# Side-chain swaps in an antibody Fv against pyridoxamine 5'-phosphate oxidase

Target, pyridoxamine 5'-phosphate oxidase from Actinomycetes: MTSDHPHPAEQDPTSALADTARAIIDANRYLALGTADRTGSPWTTPVFFAHHEYRDFLWISAPGAAHSRNIAERAEVSAVVFDSGVAPGTGQAVYMAASAAEETDLDRWLALYPGAPERGGRTFPAEQVRPPAPYRLYRARVTQHWTLCPRDPGTACAPHGLAGDHRVRVAPI

Starting Fv: VH: QVQLVQSGAEVKKPGASVKVSCKASGYTFTNYNMHWVRQAPGQGLEYMGWINPDNGNTNYAQKFQGRVTMTRDTSISTVYMEVRRLRSDDTAVYYCATPPFFLGVWGQGTLVTVSS VL: DIVMTQSPSSLSASVGDRVTITCRASQNIIVNLHWYQHEPGKAPKLLIYAVFFLKGGVTSRFSGSGSGTDFTLTISTLQPEDFATYYCLQSRGYIFTFGGGTKVDIK

Predicted structure:
């Protein structure tokens, strides 16, 4: 049995975990995107995101940016959404594995960025996110979500009996 | 428009070498690796290797180690692929390809014919 | 080198059929799987990249699925222009590798 790894479960149906993941995603404007180059050298950068159904995440970046160059040749990425302003010991996060690439179907996807107006993001017309303009639309298709297993600090979790922080798979949100 | 334009068809004898060029335009040449793929008559697509045009580093598929050399000239946004000690089974159409979209943009292909 | 096993090597189908083509990787390639259409005398044409992304200008009759080691290309309703050879490509390894190809012929 390995600690600090996602618990392998046949099914994790709790709607409370999915509700928690949705709430964290909805409360935050940036995700931390993890990418790697052809040699496996990692790069992490924040991106202002929008999403569709918590499954497709969208951002705008220059194609010459490090993370953009990385995903042009290596599609697997990781992403985390979290609130860094919470009290120590109370943190929660949504961890995601995804396939990421530049999105060329602007008619289908561009209008979803930057999400709800109150988030304060910039809208981009289609001509500013295709050649010769300096920006592109990117999409990450999430293949798996996780969050931290709920437990009181310093106690073992009820479902797994684990006293340390560990991630649990979240059913499709 | 991202475009890759390759040099013209070549006829070679066994034992000779061939050098195919691939000129890139419409993007920053040093942003992406350049990849080479070939297809012999009646065969599938065969991946050969890649060059990083920024630093010149190369990686070749095992089959081609020792016979293939890739180089670049950044001043003219051009990659070269050379196959040495040609054999009749090196007869193929040779393609360059680049990101974005992994192998998303392809050159028109260069037929290399190796015959006695 | 990561070996890509593509099935079937050929198939016959009629216009309007639903066609599925599979690739299996010899090791976990996660989502680094792409699909190409190829006709003799032309450069290969990218259809689907990174499993889930349809290349601009490609009909939505094409779709991709899978992760890890097992991947599927689906053509929902085969059209006359879809009779071609299809290849998967993995980009997880330092060296890419193609599947052996699937020739789709008219029945």
């Amino acid at each position: 049995m390995t600690s600090d790894h996602p618990h392998p479960a046949e099914q994790d149906p709790t709607s409370a975990l999915a509700d928690t993941a949705r709430a964290i995603i909805d409360a935050n404007r940036y995700l931390a995107l993890g990418t790697a180059d052809r040699t496996g050298s990692p790069w992490t950068t924040p991106v202002f995101f929008a999403h569709h159904e918590y499954r497709d995440f969208l951002w705008i970046s220059a194609p010459g940016a490090a993370h953009s160059r990385n995903i042009a040749e290596r599609a697997e990425v990781s992403a985390v959404v979290f609130d860094s302003g919470v009290a120590p010991g109370t943190g929660q996060a949504v961890y995601m594995a995804a396939s990421a690439a530049e999105e060329t179907d602007l008619d289908r996807w561009l209008a979803l960025y930057p999400g709800a107006p109150e988030r304060g993001g910039r809208t981009f017309p289609a001509e500013q996110v295709r050649p010769p303009a300096p920006y592109r639309l990117y999409r990450a298709r999430v293949t798996q979500h996780w969050t931290l297993c709920p437990r009181d600090p310093g106690t073992a979790c009820a479902p797994h009996g684990l006293a340390g922080d560990h991630r649990v798979r979240v059913a499709p949100i | 428009q991202v475009q890759l334009v390759q040099s013209g068809a070549e006829v070679k004898k066994p034992g000779a070498s061939v050098k195919v060029s691939c000129k890139a335009s419409g993007y920053t040449f040093t942003n992406y690796n350049m990849h080479w793929v070939r297809q012999a008559p009646g065969q599938g697509l065969e991946y050969m290797g890649w060059i990083n045009p920024d630093n010149g580093n190369t990686n070749y598929a095992q089959k081609f180690q020792g016979r293939v050399t890739m180089t670049r000239d950044t001043s003219i946004s051009t990659v070269y692929m050379e196959v040495r000690r040609l054999r009749s089974d090196d007869t193929a159409v040779y393609y360059c390809a680049t990101p974005p979209f992994f192998l998303g943009v392809w050159g028109q292909g260069t037929l290399v014919t190796v015959s006695s | 080198d990561i070996v890509m096993t593509q099935s079937p090597s050929s198939l016959s189908a009629s216009v309007g059929d639903r066609v599925t083509i599979t690739c299996r990787a010899s090791q976990n390639i996660i989502v680094n799987l792409h699909w190409y259409q190829h006709e003799p005398g032309k450069a290969p044409k990218l259809l689907i990249y990174a499993v889930f992304f349809l290349k601009g200008g490609v009909t939505s009759r094409f779709s991709g699925s899978g992760s890890g080691t097992d991947f599927t290309l689906t053509i929902s309703t085969l059209q006359p222009e879809d009779f071609a050879t299809y290849y998967c490509l993995q980009s997880r390894g330092y060296i890419f590798t193609f599947g052996g190809g699937t020739k789709v012929d008219i029945k």

The target site comprised a helical stretch (R69, A72), loops (R38, T39, E73–A75, T104) and strands (E76, S99–E102, R139, R141, T143). Binder residues are marked heavy or light, and each chain is numbered sequentially. All structures and binding effects came from computation, not experiment.

## Round 1: heavy F102Q + light R92Y

Heavy F102 lay against target A72–A75, hydrogen-bonding to the A72 backbone, and light R92 formed a salt bridge with target E76. The variant was predicted to bind far less strongly than the starting design. No reliable pose emerged; losing either the ring or the charge pair could have been responsible.

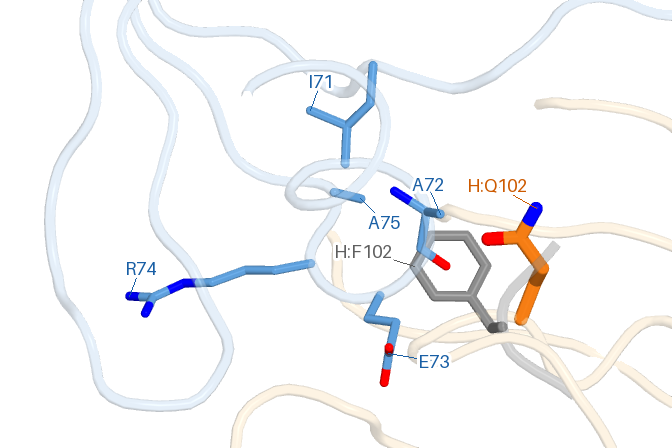
Heavy F102Q, laid onto the earlier pose beside target I71–A75, with the old side chain gray, the new one orange and target residues blue. Dashes in these pictures mark polar contacts in a single prediction; the discussion ignores those that don't recur across predictions.

## Round 2: heavy P99H + light F53Y

Heavy P99 rested on target E73, and light F53 covered target S99–A101 and R139. Together, the swaps were a large setback for predicted binding. The complex could not be modelled with confidence, leaving the cause unresolved.

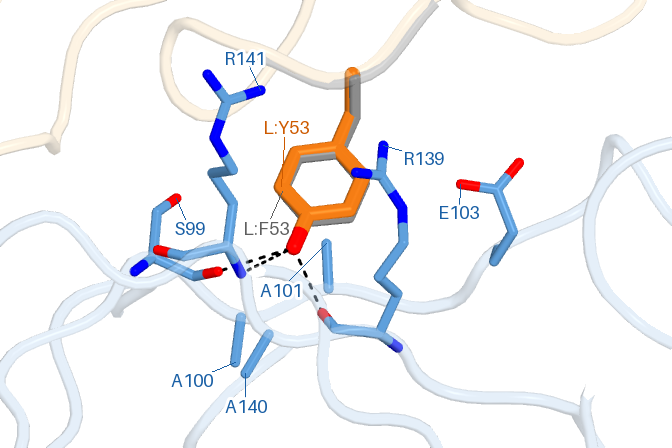
Light F53Y near target S99–A101 and R139–R141.

## Round 3: light V31F + light I95V

Light V31 contacted target A75, E76 and S99, while light I95 had no steady contact. The swaps tightened modelled binding, and the variant became the current lead. Light F31 reached target E76, A98, S99 and T143, whereas light V95 only grazed target R38. The ring's longer reach across the strands plausibly helped, although neither swap was tested alone.

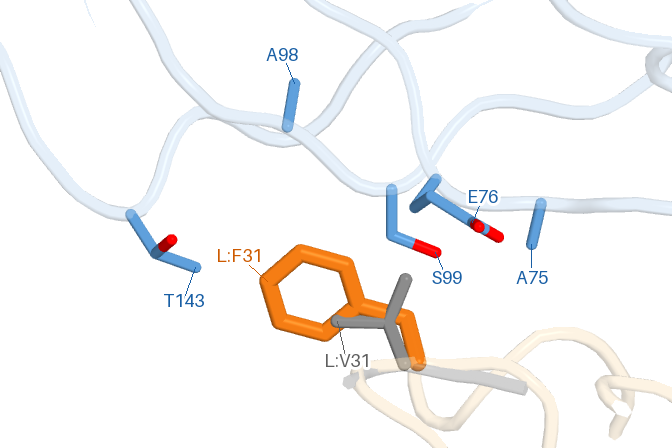
Light V31F among target A75, E76, A98, S99 and T143.

## Round 4: heavy Y32Q + light G56A

Heavy Y32 lightly touched target P63, R69 and A72, and the light G56 backbone hydrogen-bonded to target T104. The pair was classified as affinity-reducing in the prediction. Light A56 kept that bond and added packing, but heavy Q32 made no lasting contact. Weaker packing by light F31 and F53 may also have contributed.

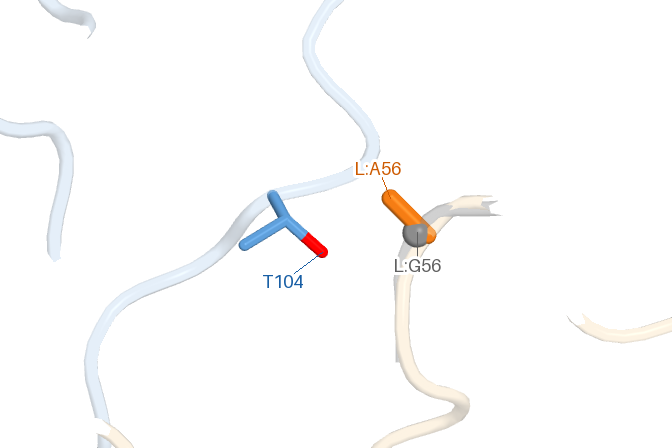
Light G56A beside target T104.

## Round 5: light L54F + light Y94V

Light L54 brushed target T104, and light Y94 leaned on target T39. Predicted affinity turned out higher, making this variant the current lead. Light F54 formed a backbone hydrogen bond to T104, while light V94 only skimmed target R38. Heavy W50 now met T39, and light F52 hydrogen-bonded to target R139. Both loops may have settled more favorably, but the swaps' contributions could not be separated.

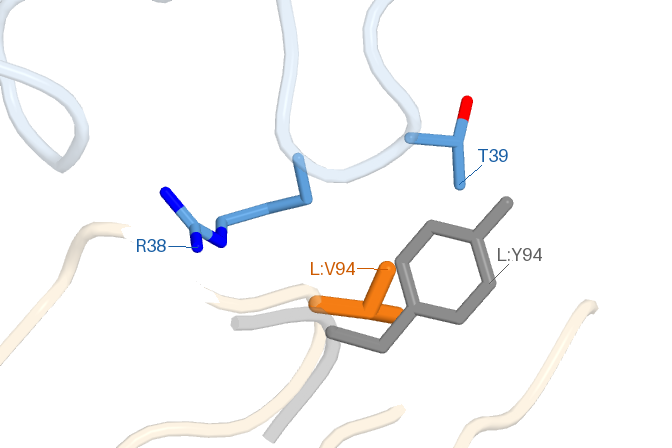
Light Y94V near target R38 and T39.

## Round 6: heavy F101E

Heavy F101, in CDR-H3, packed against target E102 and T104. The variant was expected to bind less strongly than the current lead. The glutamate made only glancing contacts, and light F54 and G56 lost their hydrogen bonds to T104. A carboxylate was probably a poor substitute for a ring beside acidic E102.

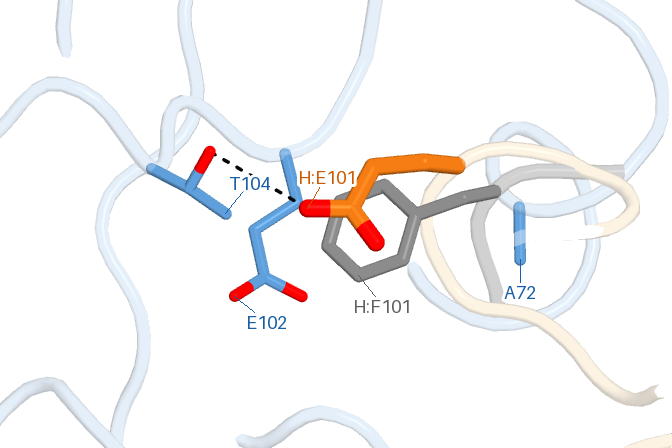
Heavy F101E with target A72, E102 and T104.

## Round 7: light Y49L + light F53K

Light Y49, a framework residue, contacted target A101 and hydrogen-bonded to the target E102 backbone; light F53 spanned target S99–A101 and R139. The pair was a setback for computed binding. Light L49 still met A101 but lacked a hydroxyl for the bond, and light K53 scarcely reached R139. Lysine presumably suited neither the alanine-rich surface nor the neighboring arginine.

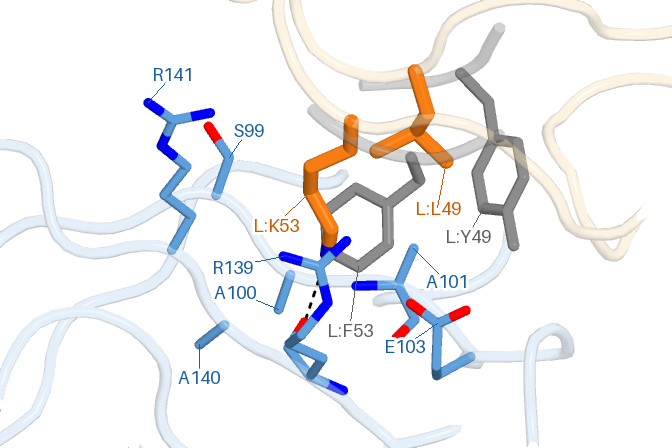
Light F53K + light Y49L near target S99–A101 and R139–R141.

## Round 8: heavy N59L + light F31I

Heavy N59 grazed target T39, and light F31 lay on target S99 and T143. The swaps greatly loosened predicted binding. Heavy L59 made no steady contact, and light I31 met target A75 and S99 but not T143. Light F52 and F53 also lost packing, suggesting that the ring at light 31 had supported its aromatic neighbors.

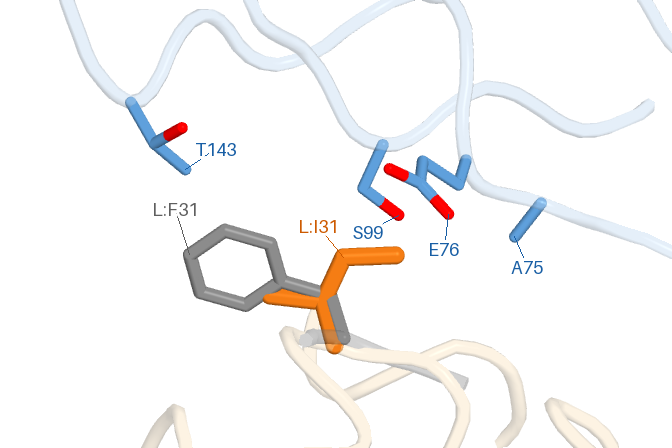
Light F31I among target A75, E76, S99 and T143.

## Round 9: light N32S + light Y49D

Light N32 hydrogen-bonded to the target A75 backbone, while light Y49 engaged target A101 and E102. The prediction classed the pair as strongly affinity-reducing. Light S32 lost contact and light D49 hardly touched A101; heavy N33 and F102 also lost hydrogen bonds. Both replacements were probably too short to reach the target backbone.

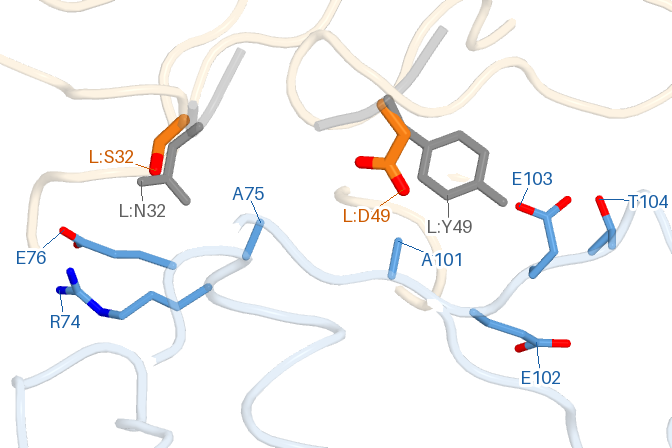
Light Y49D + light N32S with target R74–E76 and A101–T104.

## Round 10: light F54W + light S91F

Light F54 and S91 made backbone hydrogen bonds to target T104 and R38, respectively. Computed affinity turned out much lower. Light W54 lost its bond, whereas light F91 kept its own and added packing on target R74 and A75. The extra bulk may have been hard to accommodate, but the contacts did not explain so large a drop.

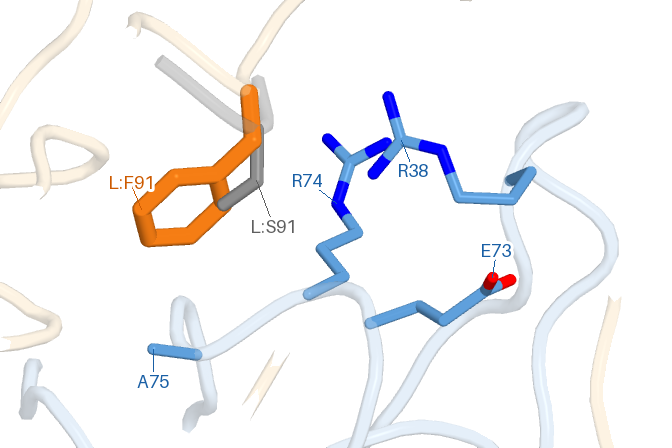
Light S91F beside target R38 and E73–A75.

## Round 11: heavy P100G + light V94L

Heavy P100 lightly touched target A72 and E102, as light V94 did target R38. The variant was predicted to bind far more weakly than the current lead. Heavy G100 still grazed A72, and light L94 gained packing on target T39. These changes offered little explanation, though replacing proline with glycine may have made CDR-H3 too flexible.

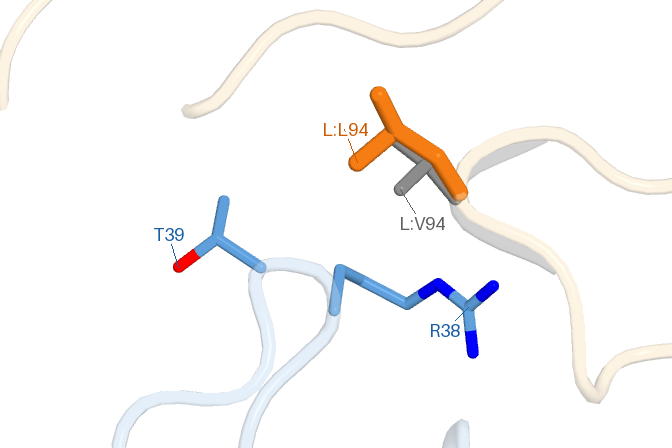
Light V94L near target R38 and T39.

## Round 12: light N32E

Light N32, in CDR-L1, hydrogen-bonded to the target A75 backbone. This swap improved predicted binding and was carried forward in the current lead. Light E32 packed against target R74 and A75 and hydrogen-bonded to the backbone of A75 and E76, while heavy F101 gained a backbone bond to target A72. The longer polar side chain, perhaps aided by positive R74, apparently outweighed repulsion from acidic E76.

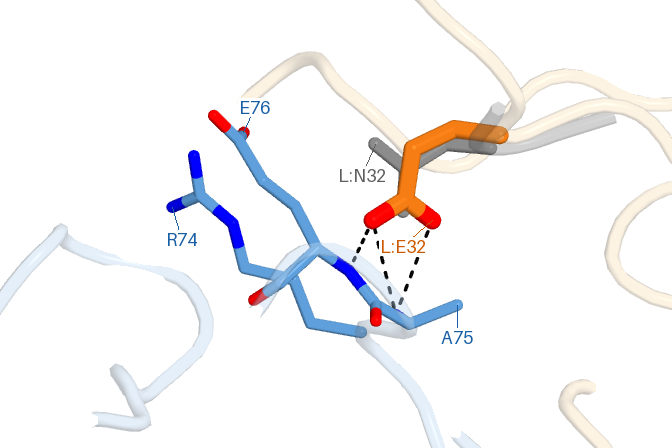
Light N32E against target R74, A75 and E76.

## Round 13: light E32L + light V94H

Light E32 held the target backbone at A75 and E76, and light V94 skimmed target R38. The swaps sharply loosened modelled binding. Light L32 packed on A75 and E76 without hydrogen bonds, and light H94 remained peripheral. Heavy F101 and light A50 also lost backbone bonds. Removing the polar group at light 32 seemed the likelier cause.

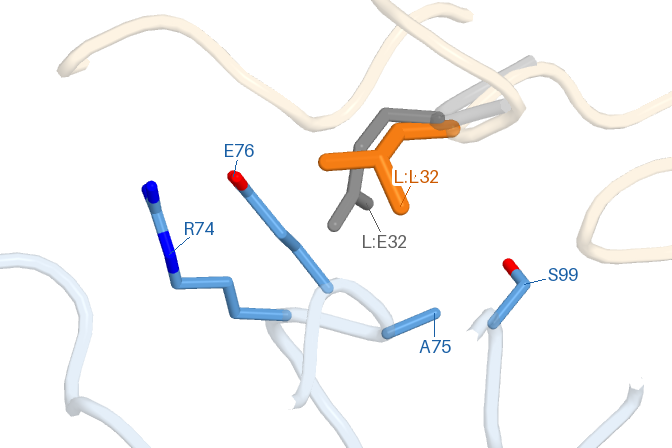
Light E32L with target R74–E76 and S99.

## Round 14: heavy F101D + light F31L

Heavy F101 bonded to the target A72 backbone and covered target E102 and T104; light F31 rested on target T143. The pair was classified as strongly affinity-reducing in the model. Heavy D101 kept the bond but traded packing for a negative charge near E102, probably unfavorably. Light L31 met target S99 and T143, yet light F52 lost its packing on both.

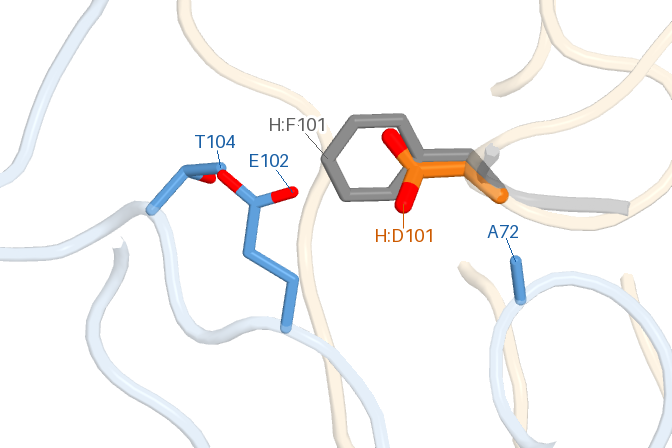
Heavy F101D with target A72, E102 and T104.

## Final design and target preferences

The best design came from round 12 and carried light V31F + N32E + L54F + Y94V + I95V. It had a confidently modelled interface and was predicted to bind far better than the starting Fv.

Final Fv: VH: QVQLVQSGAEVKKPGASVKVSCKASGYTFTNYNMHWVRQAPGQGLEYMGWINPDNGNTNYAQKFQGRVTMTRDTSISTVYMEVRRLRSDDTAVYYCATPPFFLGVWGQGTLVTVSS VL: DIVMTQSPSSLSASVGDRVTITCRASQNIIFELHWYQHEPGKAPKLLIYAVFFFKGGVTSRFSGSGSGTDFTLTISTLQPEDFATYYCLQSRGVVFTFGGGTKVDIK

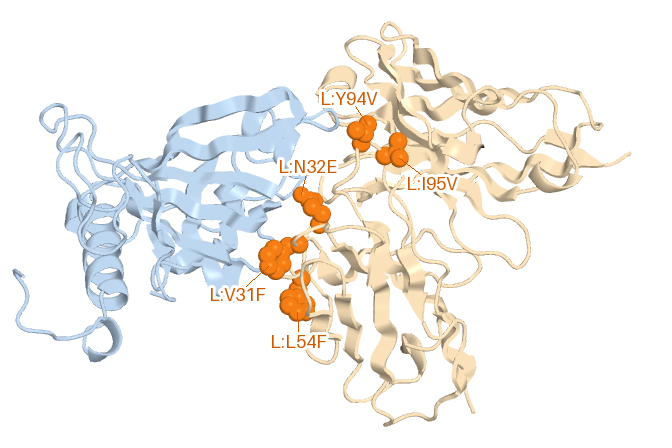
The final complex, with the target pale blue, the binder pale orange and side chains differing from the start as orange spheres.

The predictions favored aromatic cover at heavy F101 and F102, over target E102, T104 and E73–A75, and at light F31, Y49, F52 and F53, across the target strands. They also favored polar side chains that reached the target backbone: glutamate at light 32 and tyrosine at light 49. The best design retained the light R92 salt bridge to target E76, hydrogen bonds from heavy N33 and H35 to target E73, and light-chain backbone bonds to target R38 and T104.

Disfavored changes included acids at heavy 101, short or nonpolar residues at light 32, aliphatic residues at light 31, residues larger than valine at light 94, and replacement of the CDR-H3 prolines. Only heavy F101E and light N32E were tested alone, so the other preferences remain inferences from paired swaps.